Supplementary note: computed effects of successive mutations in an antibody Fv modelled against the pyridoxamine 5'-phosphate oxidase putative domain-containing protein from Nitrospirota

Target sequence: MIPPSIVELLQTGVSVVVGTRDAALMPECTRAWGIQVGKDRASVTIFLTEAISQQTLRNLKDNGRIAVSCTRPTDHVACQVKGIVRKIRSATKREAEHSRVWHREFAGELVAIGVPAALCEAWITEPALAVEIDVTEVYHQTPGPGTGERV
Starting antibody sequence, heavy and light variable domains: VH: QVHLVQSGSELKKPGASVKVSCKASGYKSIPPYIKWVRQAPGQGLEWMGWIITDTGEPAYAQGFTGRFVFSLDTSVDTAFLEISSLKTEDTGIYYCATKYYPDDDDDDGYDNSKDVWGRGTLVTVSS VL: QSVLTQPPSASGTPGQSVNISCSGSSSIIRYRAMYWYQQLPGTAPKLLIYRNNLRRSGVPDRFSGSKSDTSASLAISGLRSEDEADYYCATRLHSLRQYLFGGGTKLTVL

Predicted complex (target, then binder):
């Protein structure tokens, strides 16, 4: 079950990076366009753009194993959520709206640390896929004491 | 029904201390944090800071880093605000607040958080 | 200190529409989710609008939120006497480490 402090982190403009691997354990990394915690705090949904996530989607079809790393740019608070993909489907209109709000919050984090606003806005994409994940492990990844500890 | 129950009004003299309590009840899961908000007489809302419930780590807004202490007693689901060396300008209503995460008819999971506020505790500091 | 600026007062008659503005720098308003609170006399604040324009469950359709790059607005149509209250805009900065309230607007319904 995801701790309250991690739930609050995931509701902010965190970067969302996805790690998967194929059957030969070759790793693949891609960017997701938001994250949403399920009501039971035992699941998360992430959003992918199919065009840039082809190998990730192939890996998930093969074994369903996924790691999601989230980092807040302004203060480096971070976590990793691991799990098994339950379902990959089209994002709903409400989920697309969530992704747009998340993107604005993430851009605000980047601008606050000096990234030019025009650069942040040039890579806005509409997510097409929602990936539902049953969470099995949660880790602190914030630099400092307790980094990498399971929670 | 989710509630934050705050302790009653306090009348204090300058230089004294006060400890305001905020008890959480009716939650299915521990709320993520307790926020503290001050409202001086006839004034607007002023954010004081918060305490994260799973770590007990407080964070204070600028101007609240000295005489103000947030704490928790998780055995009774209660947060505390302690103000030391009270001044007359500390007079006001002190609210605690948190997010409420209902499990009914909420399609957005934790994204559609709802605020829960205590009724406030009036602290009056006068000579 | 970042400031969210609201007019100190607003007024209208029953049935009219009013807008309550909340202005600030584009570094805040453009990027951060905006919230609106209602505080009835003698009570704690109550959240009306979250994430710029979403109404909380139970908030009538006559309340709506919008924003531009430097300003957010709370619109109240079909004013009623029970709408007489103080209204605050708010946002979170650096996620949950800092919260910012506007100065408040006292709405009078005449």

All structures and outcomes described here were computed with a structure prediction model, and none has been confirmed by experiment. Residues are numbered sequentially along each chain.

The first variant carried the heavy-chain mutations S29E/Y101R/D106Y, and the starting antibody served as the reference. Heavy-chain Ser29, in CDR-H1, made only slight contact with target Arg41. In CDR-H3, heavy-chain Tyr101 hydrogen-bonded to target Glu8, and the backbone of heavy-chain Asp106 hydrogen-bonded to target Lys39. The variant ranked about level with the reference, which was therefore retained. In the model, Glu29 formed a salt bridge with target Arg41 and Tyr106 packed against target Arg94, but Arg101 held no steady contact with the target. Heavy-chain Asp111 also lost a hydrogen bond to target Gln36, and light-chain Arg51 lost its packing on target Val101. Gains and losses may have offset one another, although the three mutations cannot be separated.

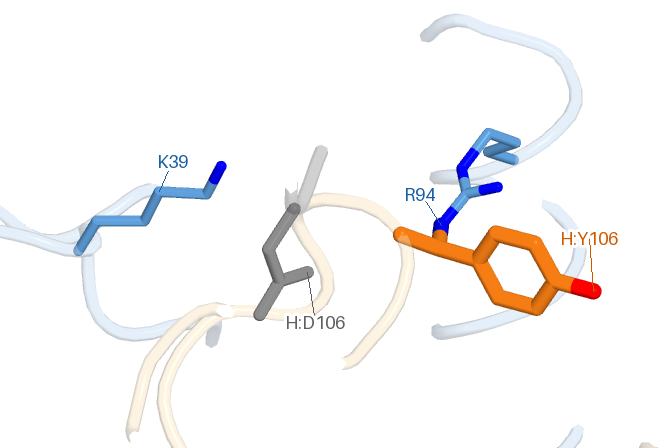
Close-up of heavy-chain D106Y with target residues Lys39 and Arg94; the old side chain is gray, the new one orange and the target's residues blue. The close-ups each come from a single predicted structure, whose polar contacts are dashed; the text follows the consensus of the predictions, so the two can differ.

The second variant carried heavy-chain K99M. In the reference, Lys99 of CDR-H3 packed against target Glu8 and formed a salt bridge with it. The variant was strongly disfavored by the calculation, and Lys99 was kept. The model no longer placed the antibody on the target with confidence, so no contacts can be assigned to Met99. A likely reason is charge: methionine is of similar length to lysine but is neutral, and cannot pair with an acidic glutamate.

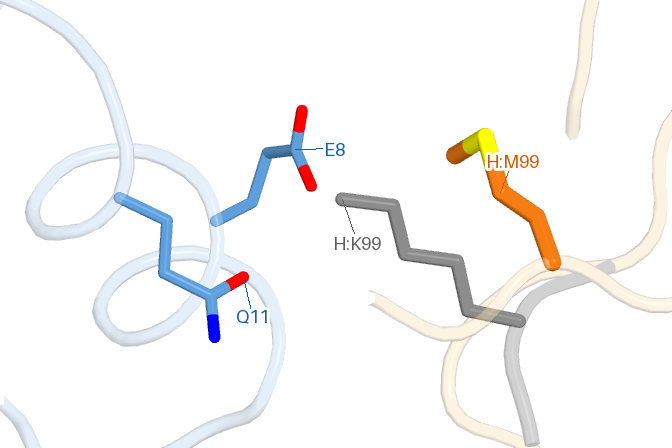
Close-up of heavy-chain K99M with target residues Glu8 and Gln11.

The third variant carried light-chain S95G. Ser95, in CDR-L3, lightly touched target Arg72 and Glu109. The variant outperformed the reference in silico and became the new reference, so Gly95 was carried forward. Gly95 made only slight contact with target Thr12 and Arg72, and light-chain Arg51 lost its packing on target Val101. The listed contacts do not account for the gain; the smaller residue may simply have relieved crowding in the loop.

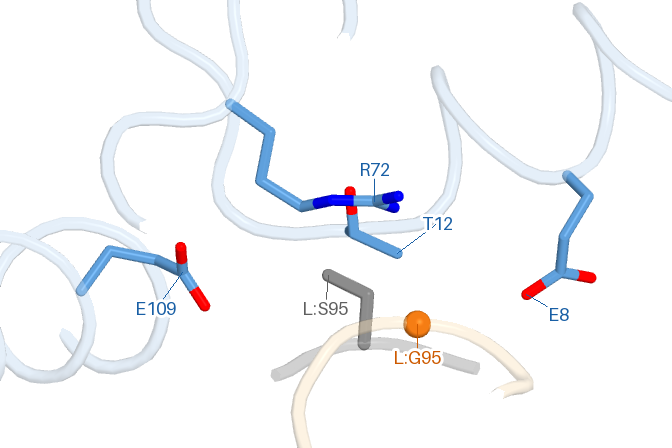
Close-up of light-chain S95G with target residues Glu8, Thr12, Arg72 and Glu109.

The fourth variant carried light-chain H94P, next to the new glycine in CDR-L3. His94 packed on target Thr74 and hydrogen-bonded to it. The calculation found no meaningful difference from the reference, and His94 stayed in place. Pro94 packed on target Ala112 instead. The loss of a polar contact was perhaps balanced by the new apolar one.

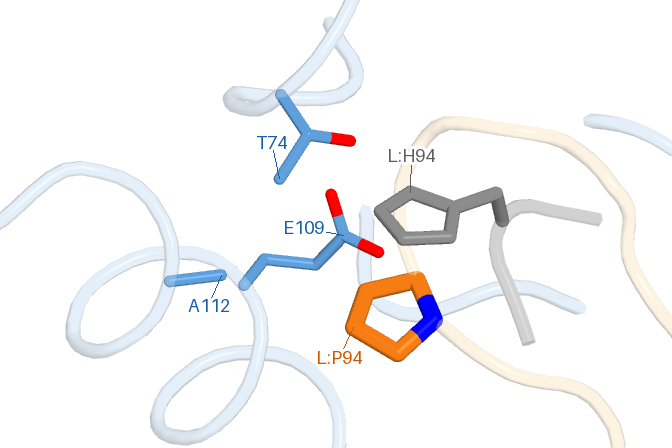
Close-up of light-chain H94P with target residues Thr74, Glu109 and Ala112.

The fifth variant combined heavy-chain D107W/D111N with light-chain Y31Q. In CDR-H3, Asp107 lightly touched target Lys39, while Asp111 lightly touched target Gln11, Gln36 and His98. Tyr31, in CDR-L1, was far more engaged: it packed on target Arg104, Ala107, Gly108 and Val111 and hydrogen-bonded to target Glu121. The variant was predicted to bind much worse, and none of its mutations was retained. With no reliable placement of the antibody, the new side chains could not be assigned contacts. Replacing the tyrosine with glutamine removed an aromatic ring from a well-packed site, which may have contributed, but this variant alone cannot show which mutation was responsible.

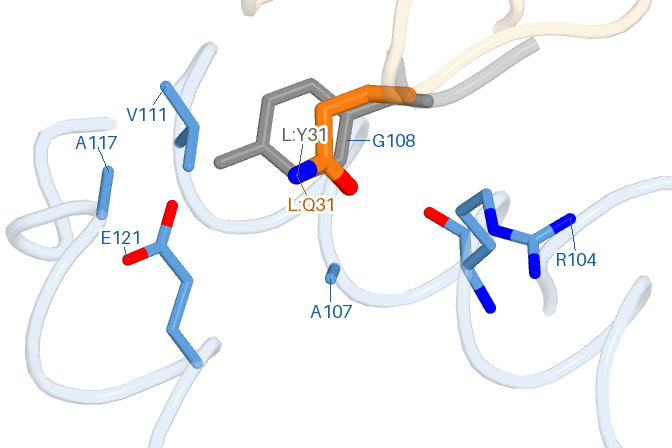
Close-up of light-chain Y31Q with target residues Arg104, Ala107, Gly108, Val111, Ala117 and Glu121.

The sixth variant carried heavy-chain S29R/D54N/D108E. Ser29 again sat lightly against target Arg41. Asp54, in CDR-H2, packed on target Pro4 and Ser5 and hydrogen-bonded to Ser5, including its backbone. Asp108, in CDR-H3, packed on target Arg94, and its backbone hydrogen-bonded to target Gln36. This variant ranked far lower than the reference, which remained unchanged. Here too the modelled complex was too uncertain for new contacts to be described. Arg29 would bring a positive charge toward target Arg41, a plausible source of repulsion, yet the contributions of the three mutations remain unresolved.

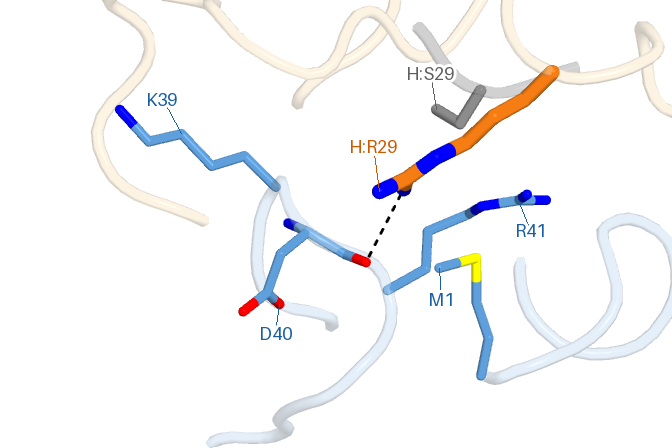
Close-up of heavy-chain S29R with target residues Met1, Lys39, Asp40 and Arg41.

The seventh variant carried light-chain Y31N as its only mutation. As before, Tyr31 packed on target Arg104, Ala107, Gly108 and Val111 and hydrogen-bonded to target Glu121. On its own, the mutation underperformed in silico by a large margin, and Tyr31 was kept. The model gave no dependable arrangement of the complex, and hence no contacts for Asn31. Asparagine is smaller than tyrosine and lacks its ring, so it probably could not replace the packing against this largely apolar helical surface.

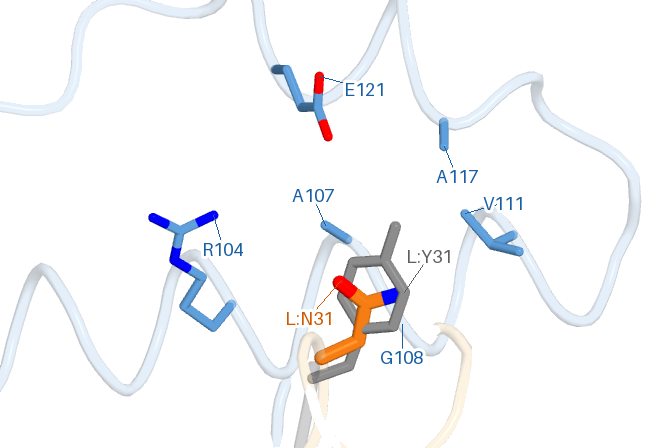
Close-up of light-chain Y31N with target residues Arg104, Ala107, Gly108, Val111, Ala117 and Glu121.

The eighth variant carried heavy-chain K99Q. In the reference as then modelled, Lys99 made only slight contact with target Gln11. The variant ranked worse, and Lys99 was retained. Gln99 had no lasting contact with the target, and the whole antibody shifted on its surface; heavy-chain Tyr101 now packed on target Glu8 and Thr12. Glutamine is polar but uncharged, so the result is consistent with a need for positive charge near the acidic Glu8, though the shift makes a residue-by-residue comparison less certain.

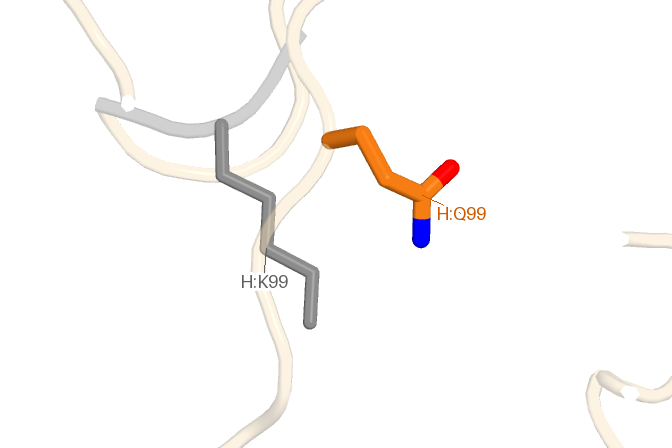
Close-up of heavy-chain K99Q, with the old binder laid onto the new pose; no target residue is close enough to be drawn.

The ninth variant combined heavy-chain N112E with light-chain R30Y/R32V. Asn112, in CDR-H3, lightly touched target Arg94. In CDR-L1, Arg30 formed a salt bridge with target Glu121 but lay close to the like charge of target Arg104, while Arg32 packed on target Glu105 and Gly108 and formed salt bridges with target Glu105 and Glu109. The combination was favored by the calculation, and all three mutations entered the new reference. Glu112 packed on target Gln11, and Tyr30 packed on target Arg104 and hydrogen-bonded to it through its backbone. Val32 had no steady target contact. Elsewhere, light-chain Asp69 gained a salt bridge with target Arg104 and light-chain Arg51 packed on target Val101, whereas light-chain Tyr31 lost its hydrogen bond to target Glu121. Removing a positive charge beside Arg104 may have helped, but no single mutation can be credited.

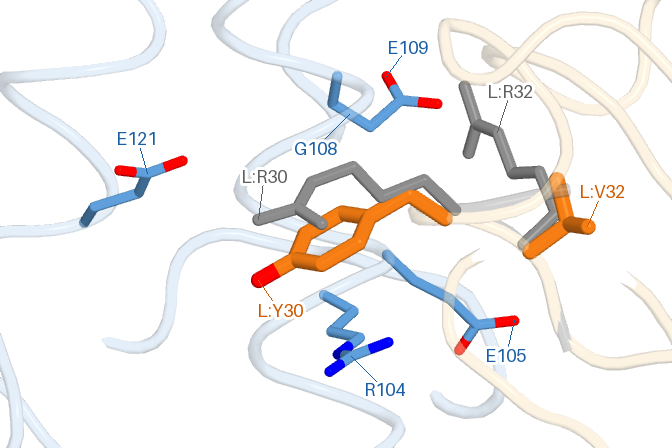
Close-up of light-chain R32V and R30Y with target residues Arg104, Glu105, Gly108, Glu109 and Glu121.

The tenth variant combined heavy-chain P32G/D103G with light-chain Y31W. Pro32, in CDR-H1, packed on target Pro4; Asp103, in CDR-H3, lightly touched target Met1; and Tyr31 packed on target Ala107 and Gly108. The variant was predicted to bind worse, so the reference stood. Gly32 kept only slight contact with Pro4, and Gly103 had none that was steady. Trp31, by contrast, packed on target Arg104, Ala107, Gly108, Val111 and Ala117. Broader packing at position 31 did not rescue the combination; the loss of the proline side chain is one possible reason.

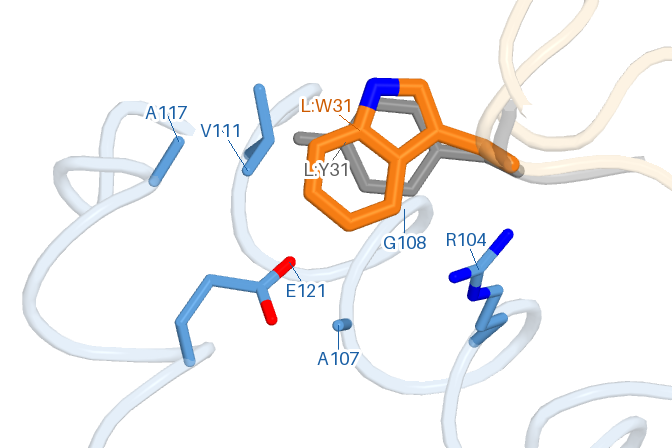
Close-up of light-chain Y31W with target residues Arg104, Ala107, Gly108, Val111, Ala117 and Glu121.

The eleventh variant carried heavy-chain I52Y. Ile52, in CDR-H2, had no steady contact with the target in the reference. The variant ranked higher, and Tyr52 was carried into the new reference. Tyr52 likewise made no steady target contact. The changes appeared on the light chain, where His94 packed on target Glu105 and Glu109 and hydrogen-bonded to Glu109, while Gly95 lost a backbone hydrogen bond to Glu109 and Arg97 lost packing on target Thr74. Any benefit of Tyr52 would thus have to be indirect, and the contacts do not reveal how it arose.

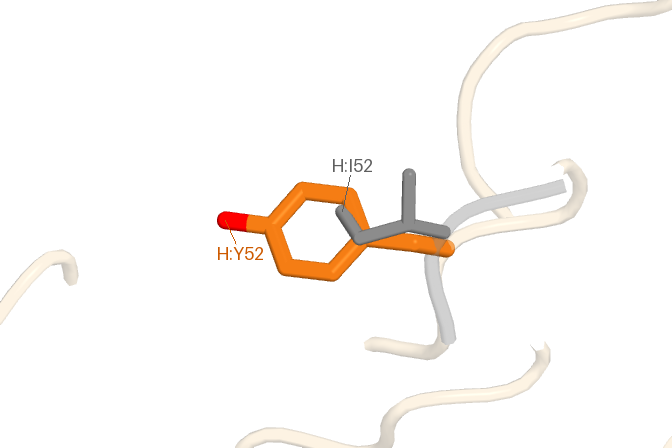
Close-up of heavy-chain I52Y; no target residue is close enough to be drawn.

The twelfth variant carried light-chain G95T. Gly95 lightly touched target Thr74, Glu109 and Ala112. The mutation was disfavored by the calculation, and Gly95 was kept. Thr95 packed on target Ala112, and light-chain Arg92 gained a salt bridge with target Glu8, but light-chain His94 lost its hydrogen bond to target Glu109. The bulkier threonine may have disturbed the neighboring histidine.

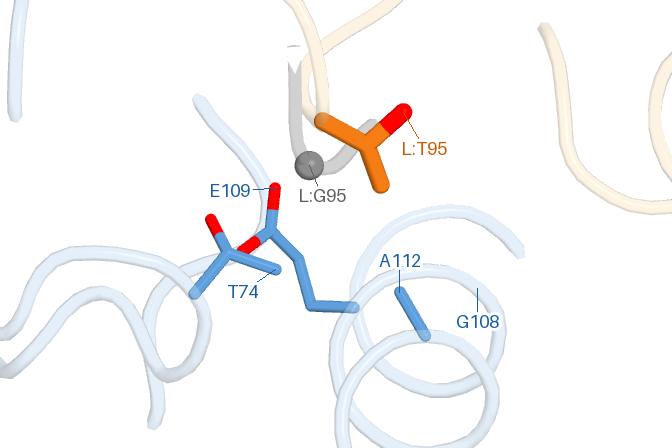
Close-up of light-chain G95T with target residues Thr74, Gly108, Glu109 and Ala112.

The thirteenth variant carried light-chain L54N. Leu54, in CDR-L2, packed on target Arg94. This variant underperformed the reference in silico, and Leu54 was retained. Asn54 hydrogen-bonded to the same arginine. That polar contact apparently did not make up for the loss of the larger, apolar side chain.

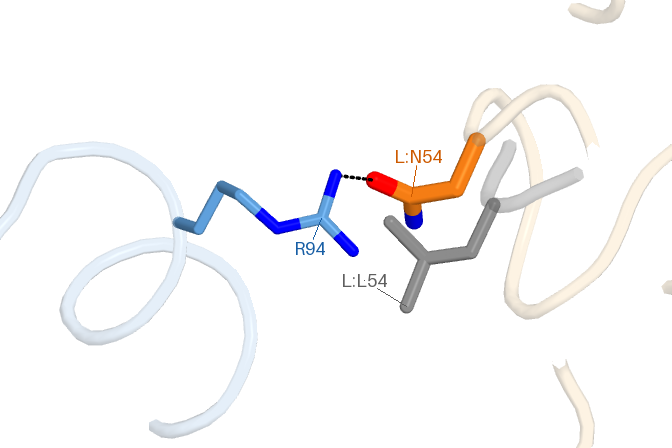
Close-up of light-chain L54N with target residue Arg94.

The fourteenth variant carried light-chain M34L. Met34, in CDR-L1, had no steady contact with the target. The variant ranked lower, and Met34 was kept. Leu34 also lacked steady contact, but heavy-chain Tyr110 lost its packing on and hydrogen bond to target Gln11, as well as a backbone-to-backbone hydrogen bond with target Lys39. The contacts do not explain how a change at position 34 led to those losses.

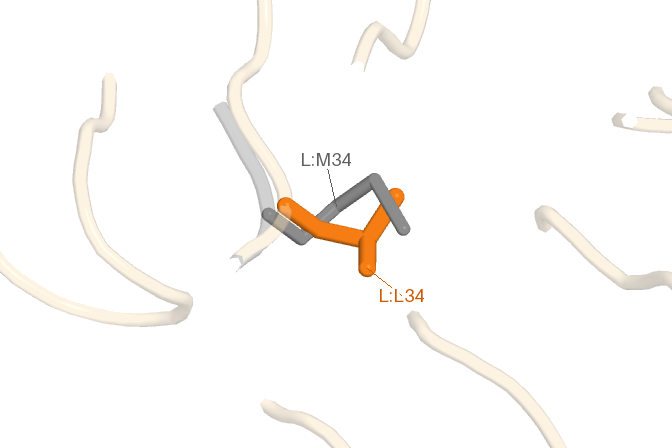
Close-up of light-chain M34L; no target residue is close enough to be drawn.

The fifteenth variant carried heavy-chain P32I. Pro32 packed on target Pro4 and Glu8. The variant was predicted to bind worse, leaving the reference unchanged. Ile32 packed on Pro4 alone. Heavy-chain Ser29 lost its hydrogen bond to target Arg41, Lys99 lost its packing on Glu8, and Tyr101 lost its hydrogen bond to Glu8. Isoleucine is also apolar, so hydrophobicity alone does not appear to meet the needs of this position.

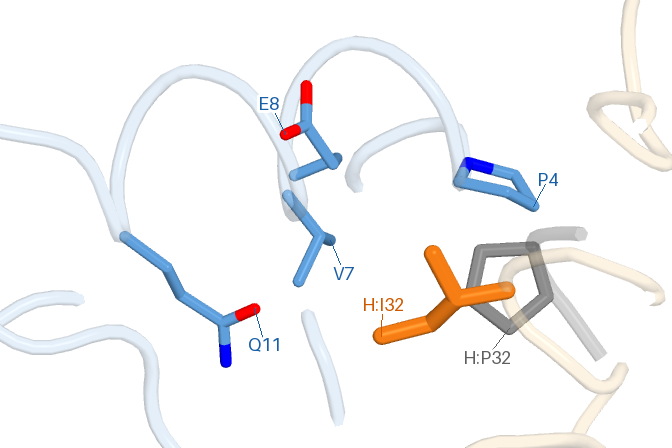
Close-up of heavy-chain P32I, with the old binder laid onto the new pose, and target residues Pro4, Val7, Glu8 and Gln11.

The best design overall was the reference set by I52Y. It carried heavy-chain I52Y/N112E and light-chain R30Y/R32V/S95G, and it ranked far better than the starting antibody, with a confidently predicted interface.

Final antibody sequence, heavy and light variable domains: VH: QVHLVQSGSELKKPGASVKVSCKASGYKSIPPYIKWVRQAPGQGLEWMGWIYTDTGEPAYAQGFTGRFVFSLDTSVDTAFLEISSLKTEDTGIYYCATKYYPDDDDDDGYDESKDVWGRGTLVTVSS VL: QSVLTQPPSASGTPGQSVNISCSGSSSIIYYVAMYWYQQLPGTAPKLLIYRNNLRRSGVPDRFSGSKSDTSASLAISGLRSEDEADYYCATRLHGLRQYLFGGGTKLTVL

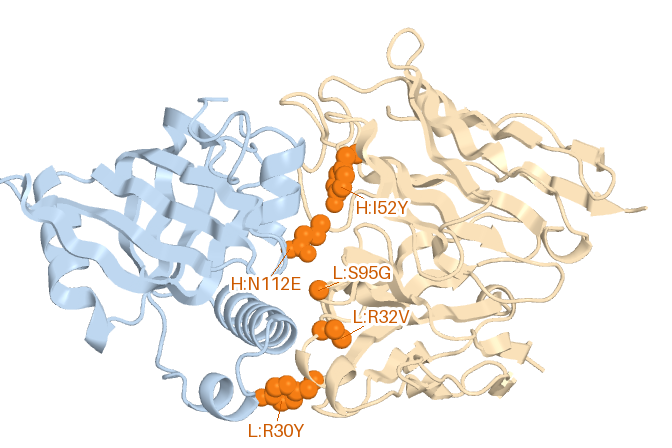
The whole final complex, with the target in pale blue, the binder in pale orange and the side chains that differ from the start shown as orange spheres.

Taken together, the predictions favor a binder that meets target Glu8 with a positive charge and the target's helical Ala107-Gly108-Val111 surface with an aromatic ring. Heavy-chain Lys99 filled the first role, and neither neutral replacement, methionine or glutamine, was tolerated. Light-chain Tyr31 filled the second: asparagine alone was strongly disfavored, whereas glutamine and tryptophan were tested only in combinations that also ranked lower. Heavy-chain Pro32 was preferred to isoleucine beside Pro4 and Glu8, while glycine there was tried only alongside other mutations. Light-chain Leu54 suited target Arg94 better than a small polar residue did. Light-chain position 95 favored glycine over both serine and threonine, which argues against added bulk. Tyrosine at heavy-chain position 52 and methionine at light-chain position 34 were also preferred, for reasons the contacts leave open. Near target Arg104, an aromatic residue at light-chain position 30 looks preferable to another positive charge, but that change was tested only together with two others. The main things to avoid are therefore loss of charge opposite Glu8, loss of the ring at light-chain position 31 and extra bulk at light-chain position 95.